# Reading mutations in a minibinder against a bacterial PIN domain

A lysine projects from the end of a helix on the target, a bacterial PIN domain-containing protein. Beside it runs a loop bearing arginines, a proline and a methionine. The binder facing this surface is a 63-residue minibinder with two helices.

Target sequence: MHTLDASSILHAWDNYPFTQFPGLWDWLAGQIQAQRLSIPTVALEEVGHKSPDCATWLKSQNIRRLPMGNAVLQAAKQIKDEVGIQNDKYHPKGVDENDILIIASAQYHGTTLVTDEKRQFGKQNEPTKRKIPAVCDLPGVQVAHLNFLDYLRQSQQVF

Starting binder: NKKEELFDRFFRAVEYFIRDVSQIKGNDEKSLFMFLRALKMFISDYKDFIRELKKIKEEEKKQ

The predicted pose of the binder on its target:
Amino acid sequence: MHTLDASSILHAWDNYPFTQFPGLWDWLAGQIQAQRLSIPTVALEEVGHKSPDCATWLKSQNIRRLPMGNAVLQAAKQIKDEVGIQNDKYHPKGVDENDILIIASAQYHGTTLVTDEKRQFGKQNEPTKRKIPAVCDLPGVQVAHLNFLDYLRQSQQVF
Amino acid sequence: NKKEELFDRFFRAVEYFIRDVSQIKGNDEKSLFMFLRALKMFISDYKDFIRELKKIKEEEKKQ
Repeated sequence: MHTLDASSILHAWDNYPFTQFPGLWDWLAGQIQAQRLSIPTVALEEVGHKSPDCATWLKSQNIRRLPMGNAVLQAAKQIKDEVGIQNDKYHPKGVDENDILIIASAQYHGTTLVTDEKRQFGKQNEPTKRKIPAVCDLPGVQVAHLNFLDYLRQSQQVF
Repeated sequence: NKKEELFDRFFRAVEYFIRDVSQIKGNDEKSLFMFLRALKMFISDYKDFIRELKKIKEEEKKQ
């Protein structure tokens, strides 16, 4: 079970055009229809703002939308505490509120997060500068994650 | 047909909105904010529905 963030599907949409990669998109549609691939509602909304055609395609495939309920909000609160975000003061170069809700959705549902946000291998001077992959790796968060290309690689499919 | 699939998608969006709202408990500012986000998503679904319906009607005029 995998969960998309906006960065991953937007990366795929921009870099793997339908006309040149029809097998990839057919396979991905199959994953969506089998409910092996989900998207948090906040991520789908973000996709719609950045690429309306991408969001329309996802909706046309009936992608499962992860709910924005109190359980996800409670998980988000705990993740904010782990990152060190106080009074919703997000760092401009770190995770924002949508990112926290996306991570919380993946954590609550026990799914692997597919994200193309930049990985951070160095020590962060400010804890709130962490992006999605670094937040996922925090001991109190522990959300499995990979980028879209690695998601395809683990499938071992030929497109 | 395309029109039936489009209507099914829109009524599914209604079901998602009802589901999301039903899972928000409380009367605080955070609960109101999450309700408004669910509403924003539904408005986006409605706009998509109208846009796609227009495309279908335009294609029907060409045939």

All structures and outcomes described here are computed predictions, and none has been measured. Each variant is made from the working design, meaning the best so far, and compared with it. Mutations always refer to the binder.

## D45G

Binder Asp45, on helix 2, forms salt bridges with target Lys59 and Arg65. What happens when it becomes glycine?

The variant ranks far worse and is set aside. It cannot be placed reliably on the target. Glycine removes the carboxylate that pairs with these basic residues and may also loosen the helix.

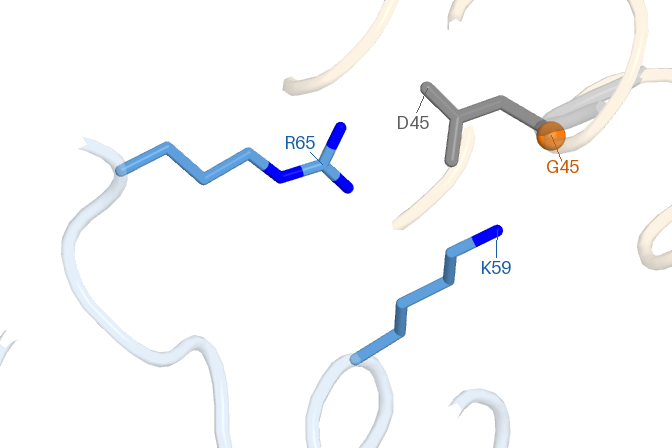
D45G laid onto the earlier pose, with the old side chain gray, the new residue orange, and target Lys59 and Arg65 blue. Each close-up shows one of several predicted models, with close polar atoms joined by dashes; only those that persist from model to model count as bonds in the text.

## R9Y

Binder Arg9, on helix 1, rests against target Lys59 and Ser60. How does tyrosine fare there?

It is predicted to bind worse, so Arg9 stays. Tyr9 touches Lys59 but not Ser60, and added contacts from binder Phe33 and Met34 do not compensate. A broad, rigid ring may fit this spot poorly.

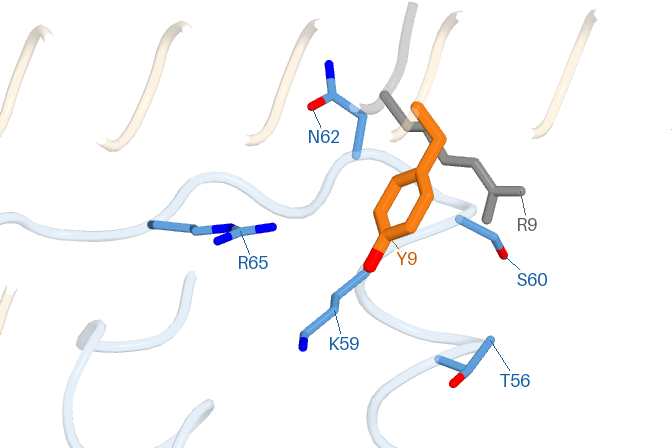
R9Y beside target Lys59, Ser60 and Asn62.

## D45W

Can tryptophan stand in for binder Asp45, the partner of target Lys59 and Arg65?

The mutation is predicted to be strongly deleterious and is dropped. No dependable pose emerges. As with glycine, the missing charge is a likely cause, and the large ring may add crowding.

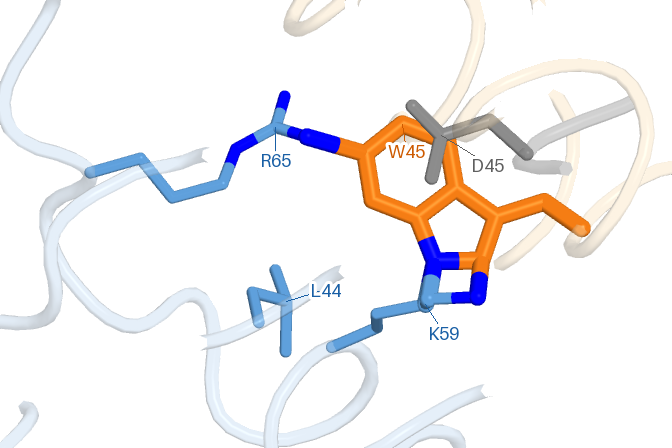
D45W with target Leu44, Lys59 and Arg65.

## Y16E

Binder Tyr16, on helix 1, lies against target Arg65 and hydrogen-bonds to the backbone of Ile63. What does glutamate do here?

It is expected to hurt greatly, and Tyr16 remains. The binder's placement becomes uncertain. Although an acid could pair with arginine, it probably cannot replace the flat surface that a ring lays against this loop.

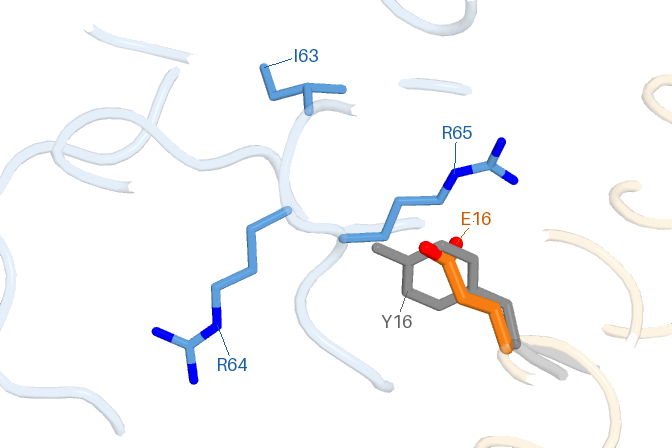
Y16E next to target Ile63, Arg64 and Arg65.

## L32H

Binder Leu32, on helix 2, has no consistent contact with the target. Does changing it to histidine matter?

The variant ranks far better and becomes the working design. His32 has no steady partner either, but binder Asp20 now touches target Met68 and hydrogen-bonds to its backbone, while binder Met34 reaches target Leu101. The helices may settle differently, though the contacts do not explain so large a gain.

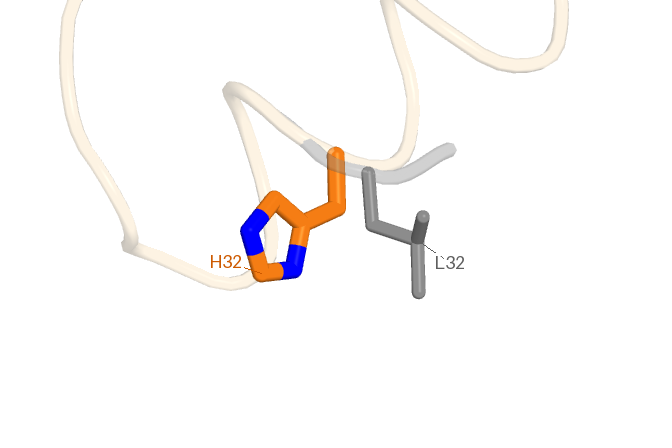
L32H, with no target residue near enough to draw.

## F33L+D45E

Binder Phe33, on helix 2, leans on target Glu97 and Leu101, while binder Asp45 pairs with target Lys59 and Arg65. What follows from a smaller hydrophobic residue at 33 and a longer acid at 45?

The pair is predicted to bind far worse and is discarded. Each mutation preserves its chemical class, yet no reliable complex results. Their separate effects cannot be read from this variant.

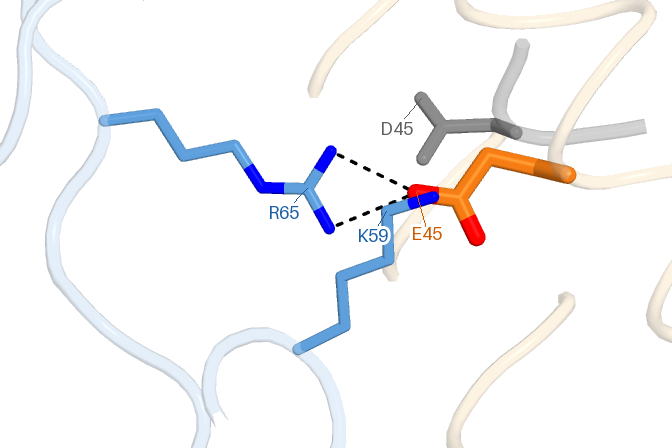
D45E from this pair, with target Lys59 and Arg65.

## R9I+R37I

Binder Arg9 touches target Lys59 and Ser60. Binder Arg37, on helix 2, lies on target Val42 and Met68 and hydrogen-bonds to Asn98. What if both become isoleucine?

Together they are expected to help, and both enter the working design. Ile9 touches Ser60, and Ile37 keeps Val42 and Met68 without the hydrogen bond. Binder Lys30 gains a salt bridge to target Glu97, and binder Ser44 a hydrogen bond to target Lys59. Isoleucine may suit the nonpolar patch, or removing a positive charge near Lys59 may help, but neither mutation is tested alone.

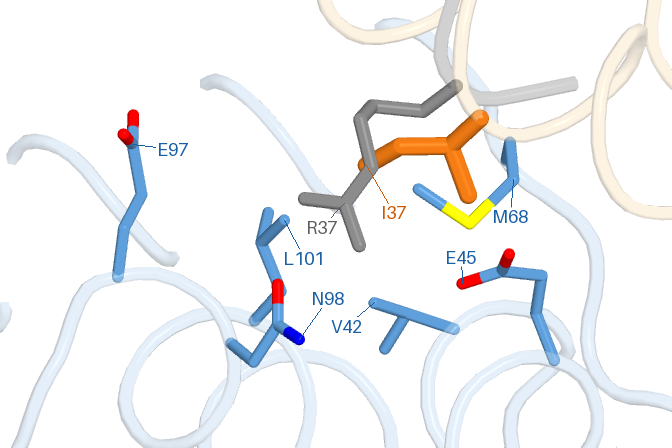
R37I among target Val42, Met68, Asn98 and Leu101.

## Y16W

Binder Tyr16 now hydrogen-bonds to target Asn62 and the Ile63 backbone while resting on Arg65. How does tryptophan compare?

It is predicted to be neutral and is not adopted. Trp16 bonds to Asn62 and covers target Arg64 and Arg65. Other contacts shift, with binder Asp20 leaving target Met68 and binder Phe33 reaching target Leu73. Either aromatic ring seems able to serve this loop.

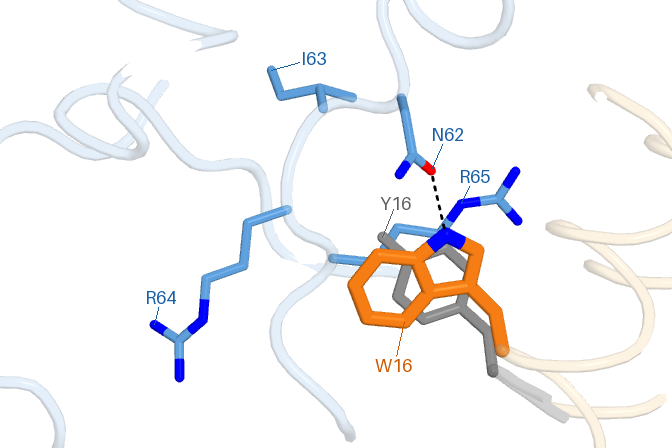
Y16W along target Asn62, Ile63, Arg64 and Arg65.

## K55E

Binder Lys55, late in helix 2, has no steady target partner. What does reversing its charge do?

The variant ranks about the same, so lysine stays. Glu55 also makes no lasting contact, which probably explains the indifference.

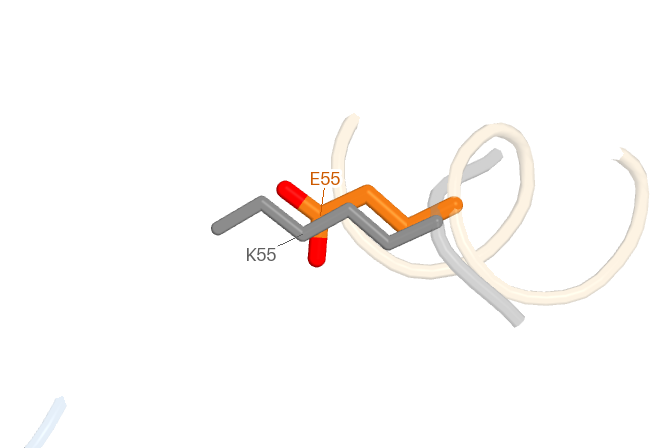
K55E, with no target residue close enough to show.

## M34L

Binder Met34, on helix 2, nestles among target Met68, Val72, Leu73 and Leu101. How does leucine do in its place?

It is predicted to bind worse, and Met34 is retained. Leu34 keeps Met68 and Leu73 but trades Val72 and Leu101 for target Gly69 and Asn70. Binder Asp20 and Ile24 also lose touch with Met68. A branched side chain may follow this surface less well than a flexible, unbranched one.

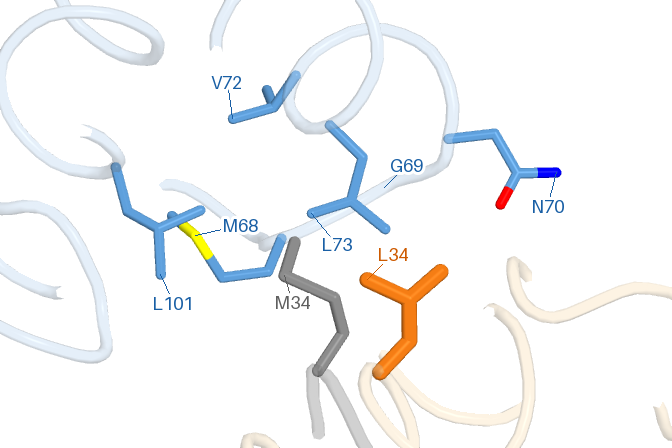
M34L amid target Met68, Val72, Leu73 and Leu101.

## F33W+K40N

Binder Phe33 contacts target Glu97 and Leu101, and binder Lys40, further along helix 2, contacts target Glu45. What comes of tryptophan and asparagine at these positions?

The combination ranks worse and is left behind. Both new residues keep the old partners, but binder Met34 loses target Val72. The larger ring might displace its neighbor, or the loss of positive charge near target Glu45 might be the cost.

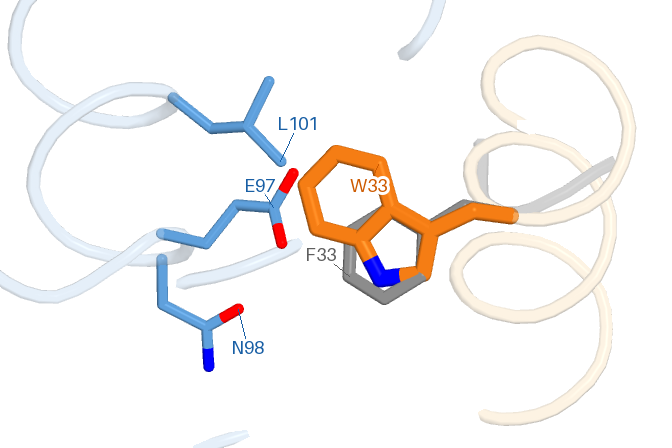
F33W facing target Glu97, Asn98 and Leu101.

## Y16N+R51K

Binder Tyr16 engages target Asn62, Ile63 and Arg65, whereas binder Arg51, on helix 2, only grazes target Thr56. How does the design respond to asparagine at 16 and lysine at 51?

Predicted binding is far worse, and neither mutation is kept. Asn16 scarcely reaches Arg65, Lys51 has no steady partner, and binder Asp20 and Ile24 leave target Met68. Loss of the ring would fit the Y16E and Y16W results, although R51K may contribute.

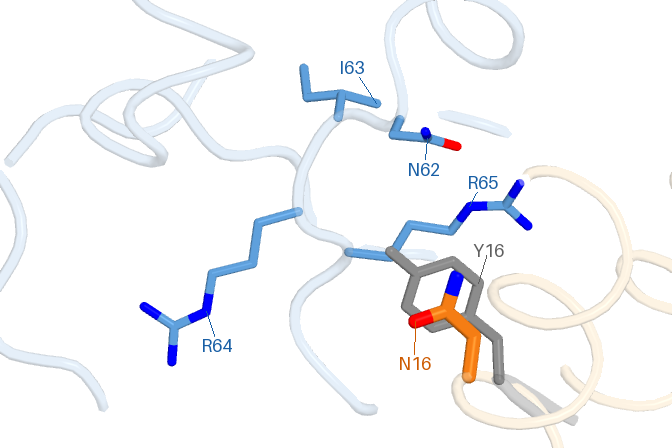
Y16N opposite target Asn62, Ile63, Arg64 and Arg65.

## S31Y+D45E

Binder Ser31, early in helix 2, brushes target Asn70 and Leu73, and binder Asp45 bridges target Lys59 and Arg65. What happens with tyrosine at 31 and glutamate at 45?

The pair is expected to hurt severely and is rejected. It yields no trustworthy pose. Suspicion falls on D45E, which it shares with F33L+D45E, but the added bulk of tyrosine could also interfere.

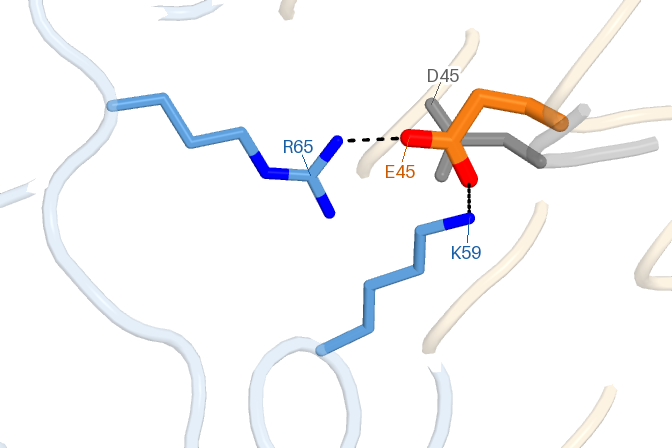
D45E from this variant, near target Lys59 and Arg65.

## K30D

Binder Lys30, near the start of helix 2, touches target Leu73 and forms salt bridges with Asp88 and Glu97, while sitting close to the like charge of target Lys80. What does aspartate do here?

The mutation is predicted to be beneficial and joins the working design. Asp30 keeps Leu73, hydrogen-bonds to target Gln74 and pairs with target Lys77. Among other shifts, binder Phe33 gains Leu73 and binder Asp20 loses target Met68. The new partners, with relief from repulsion by Lys80, plausibly outweigh the old salt bridges.

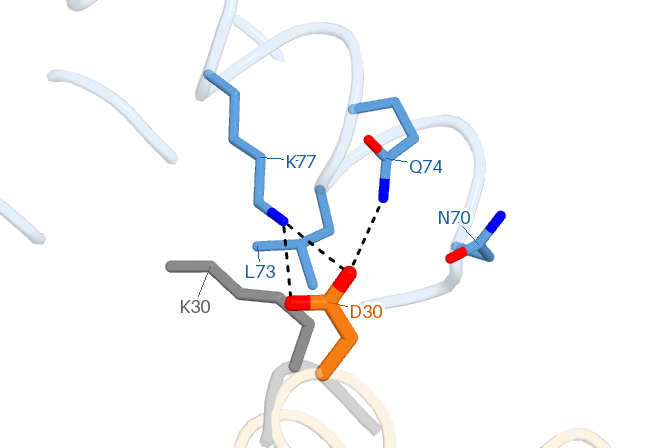
K30D with the old binder laid onto the new pose, beside target Leu73, Gln74 and Lys77.

## F33R

Binder Phe33 now lies against target Leu73, Glu97 and Leu101. How does arginine fare on this mixed surface?

It ranks worse, so phenylalanine stays. Arg33 forms salt bridges with target Asp88 and Glu97, but it gives up the leucines and approaches target Lys80. Binder Asp30 also loses its bond to target Gln74. The charge pairs apparently fail to repay the lost packing and added repulsion.

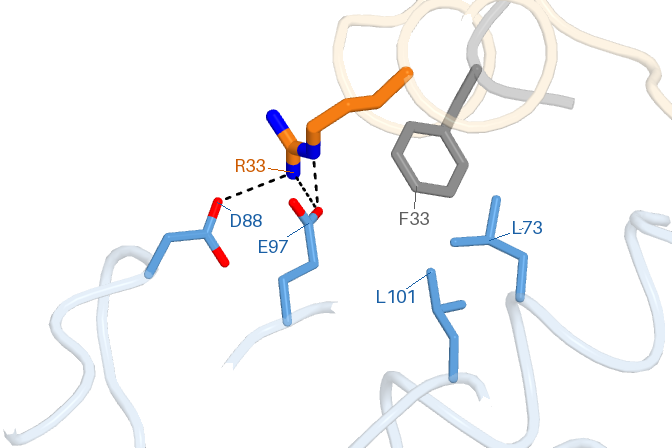
F33R with target Leu73, Asp88, Glu97 and Leu101.

## D20A+M34Q

Binder Asp20, on helix 1, now only skims target Thr41 and Pro67, while binder Met34 covers target Met68, Gly69 and Asn70. What is the effect of alanine at 20 and glutamine at 34?

The pair is predicted to be neutral and is not carried forward. Ala20 has no steady contact. Gln34 hydrogen-bonds to the Met68 backbone and touches target Gly69 and Leu73, while binder Tyr16 and Arg19 lose their bonds to the target backbone. Unbranched glutamine may mimic methionine's shape, though the mutations could also offset each other.

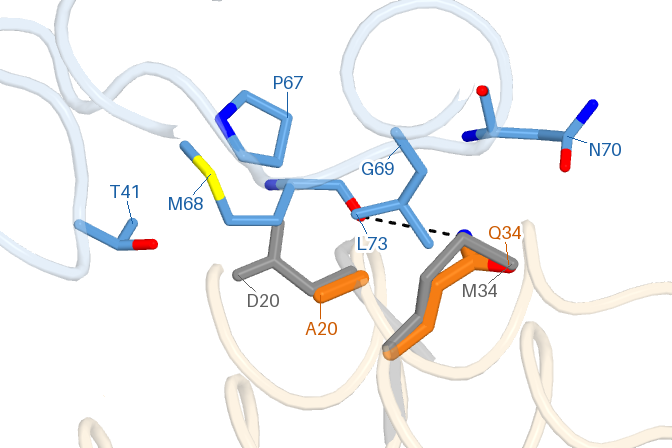
M34Q and D20A near target Thr41, Pro67, Met68, Gly69 and Leu73.

## Q23K+S44R

Binder Gln23, at the end of helix 1, lightly touches target Pro67, and binder Ser44, on helix 2, hydrogen-bonds to target Lys59. What if they become lysine and arginine?

The variant ranks far worse and is abandoned. No convincing pose is found. Arg44 would bring bulk and positive charge close to target Lys59 and Arg65, a plausible cause, but Q23K cannot be excluded.

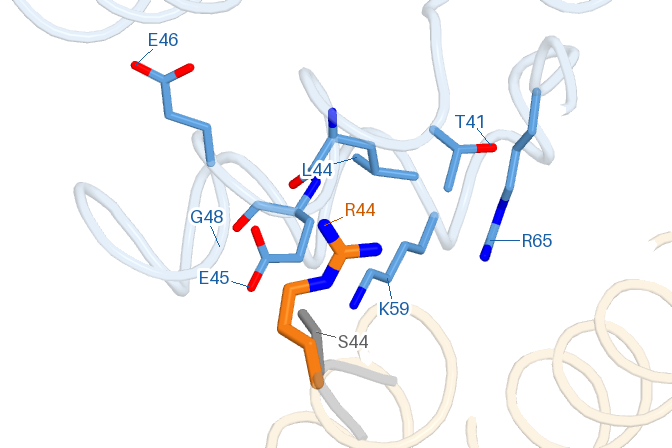
S44R laid onto the earlier pose, with target Leu44, Glu45, Gly48, Lys59 and Arg65.

## D45E

Binder Asp45 still pairs with target Lys59 and Arg65. What does glutamate do by itself?

It is predicted to bind worse, and aspartate stays. The salt bridges survive, and binder Lys40 gains one with target Glu45. However, binder Tyr16 loses its hydrogen bond to target Ile63, and binder Arg51 its bonds to target Pro52 and Thr56. The extra methylene may nudge the binder out of position. The penalty is milder than in the paired variants, suggesting that F33L and S31Y added harm, although the working design has since changed.

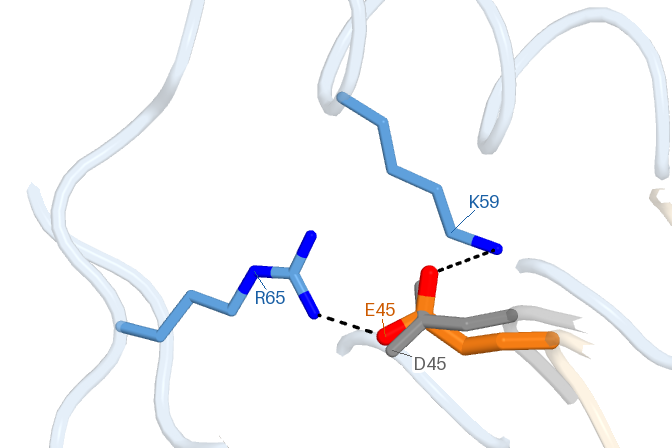
D45E alone, facing target Lys59 and Arg65.

## The resulting design

The best design carries R9I+K30D+L32H+R37I. It ranks far better than the start, and its interface is predicted with confidence.

Final binder: NKKEELFDIFFRAVEYFIRDVSQIKGNDEDSHFMFLIALKMFISDYKDFIRELKKIKEEEKKQ

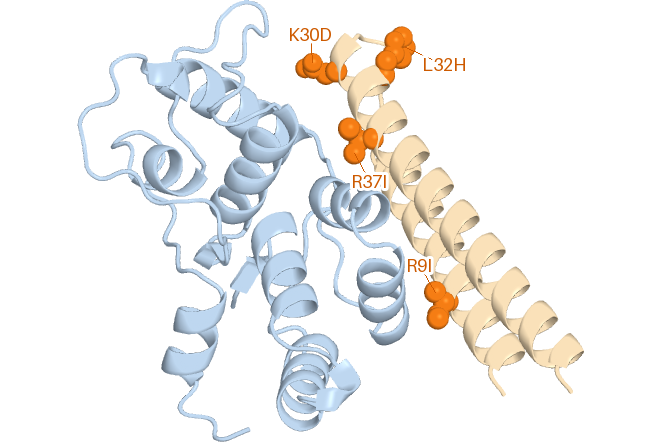
The whole final complex, with the target pale blue, the binder pale orange, and side chains that differ from the start as orange spheres.

## What this target wants

The predictions favor a short acid at binder position 45, facing target Lys59 and Arg65, with binder Ser44 and Asp48 also engaging that lysine. At binder position 16 they favor an aromatic ring, tyrosine or tryptophan, against the target loop from Asn62 to Arg65.

Along helix 2, the preferred binder lays Phe33, a flexible, unbranched residue at 34, and Ile37 across target Val42, Met68, Leu73 and Leu101. Aspartate at 30 reaches target Gln74 and Lys77. Isoleucines at binder positions 9 and 37 are supported only as a pair, and histidine at 32 is strongly favored despite having no steady target contact.

The predictions argue against removing or lengthening the binder's acid at 45, losing the ring at 16, and placing tyrosine at 9, arginine at 33 or leucine at 34. A bulky positive residue at binder position 44 is probably also best avoided, although that evidence comes from a paired variant.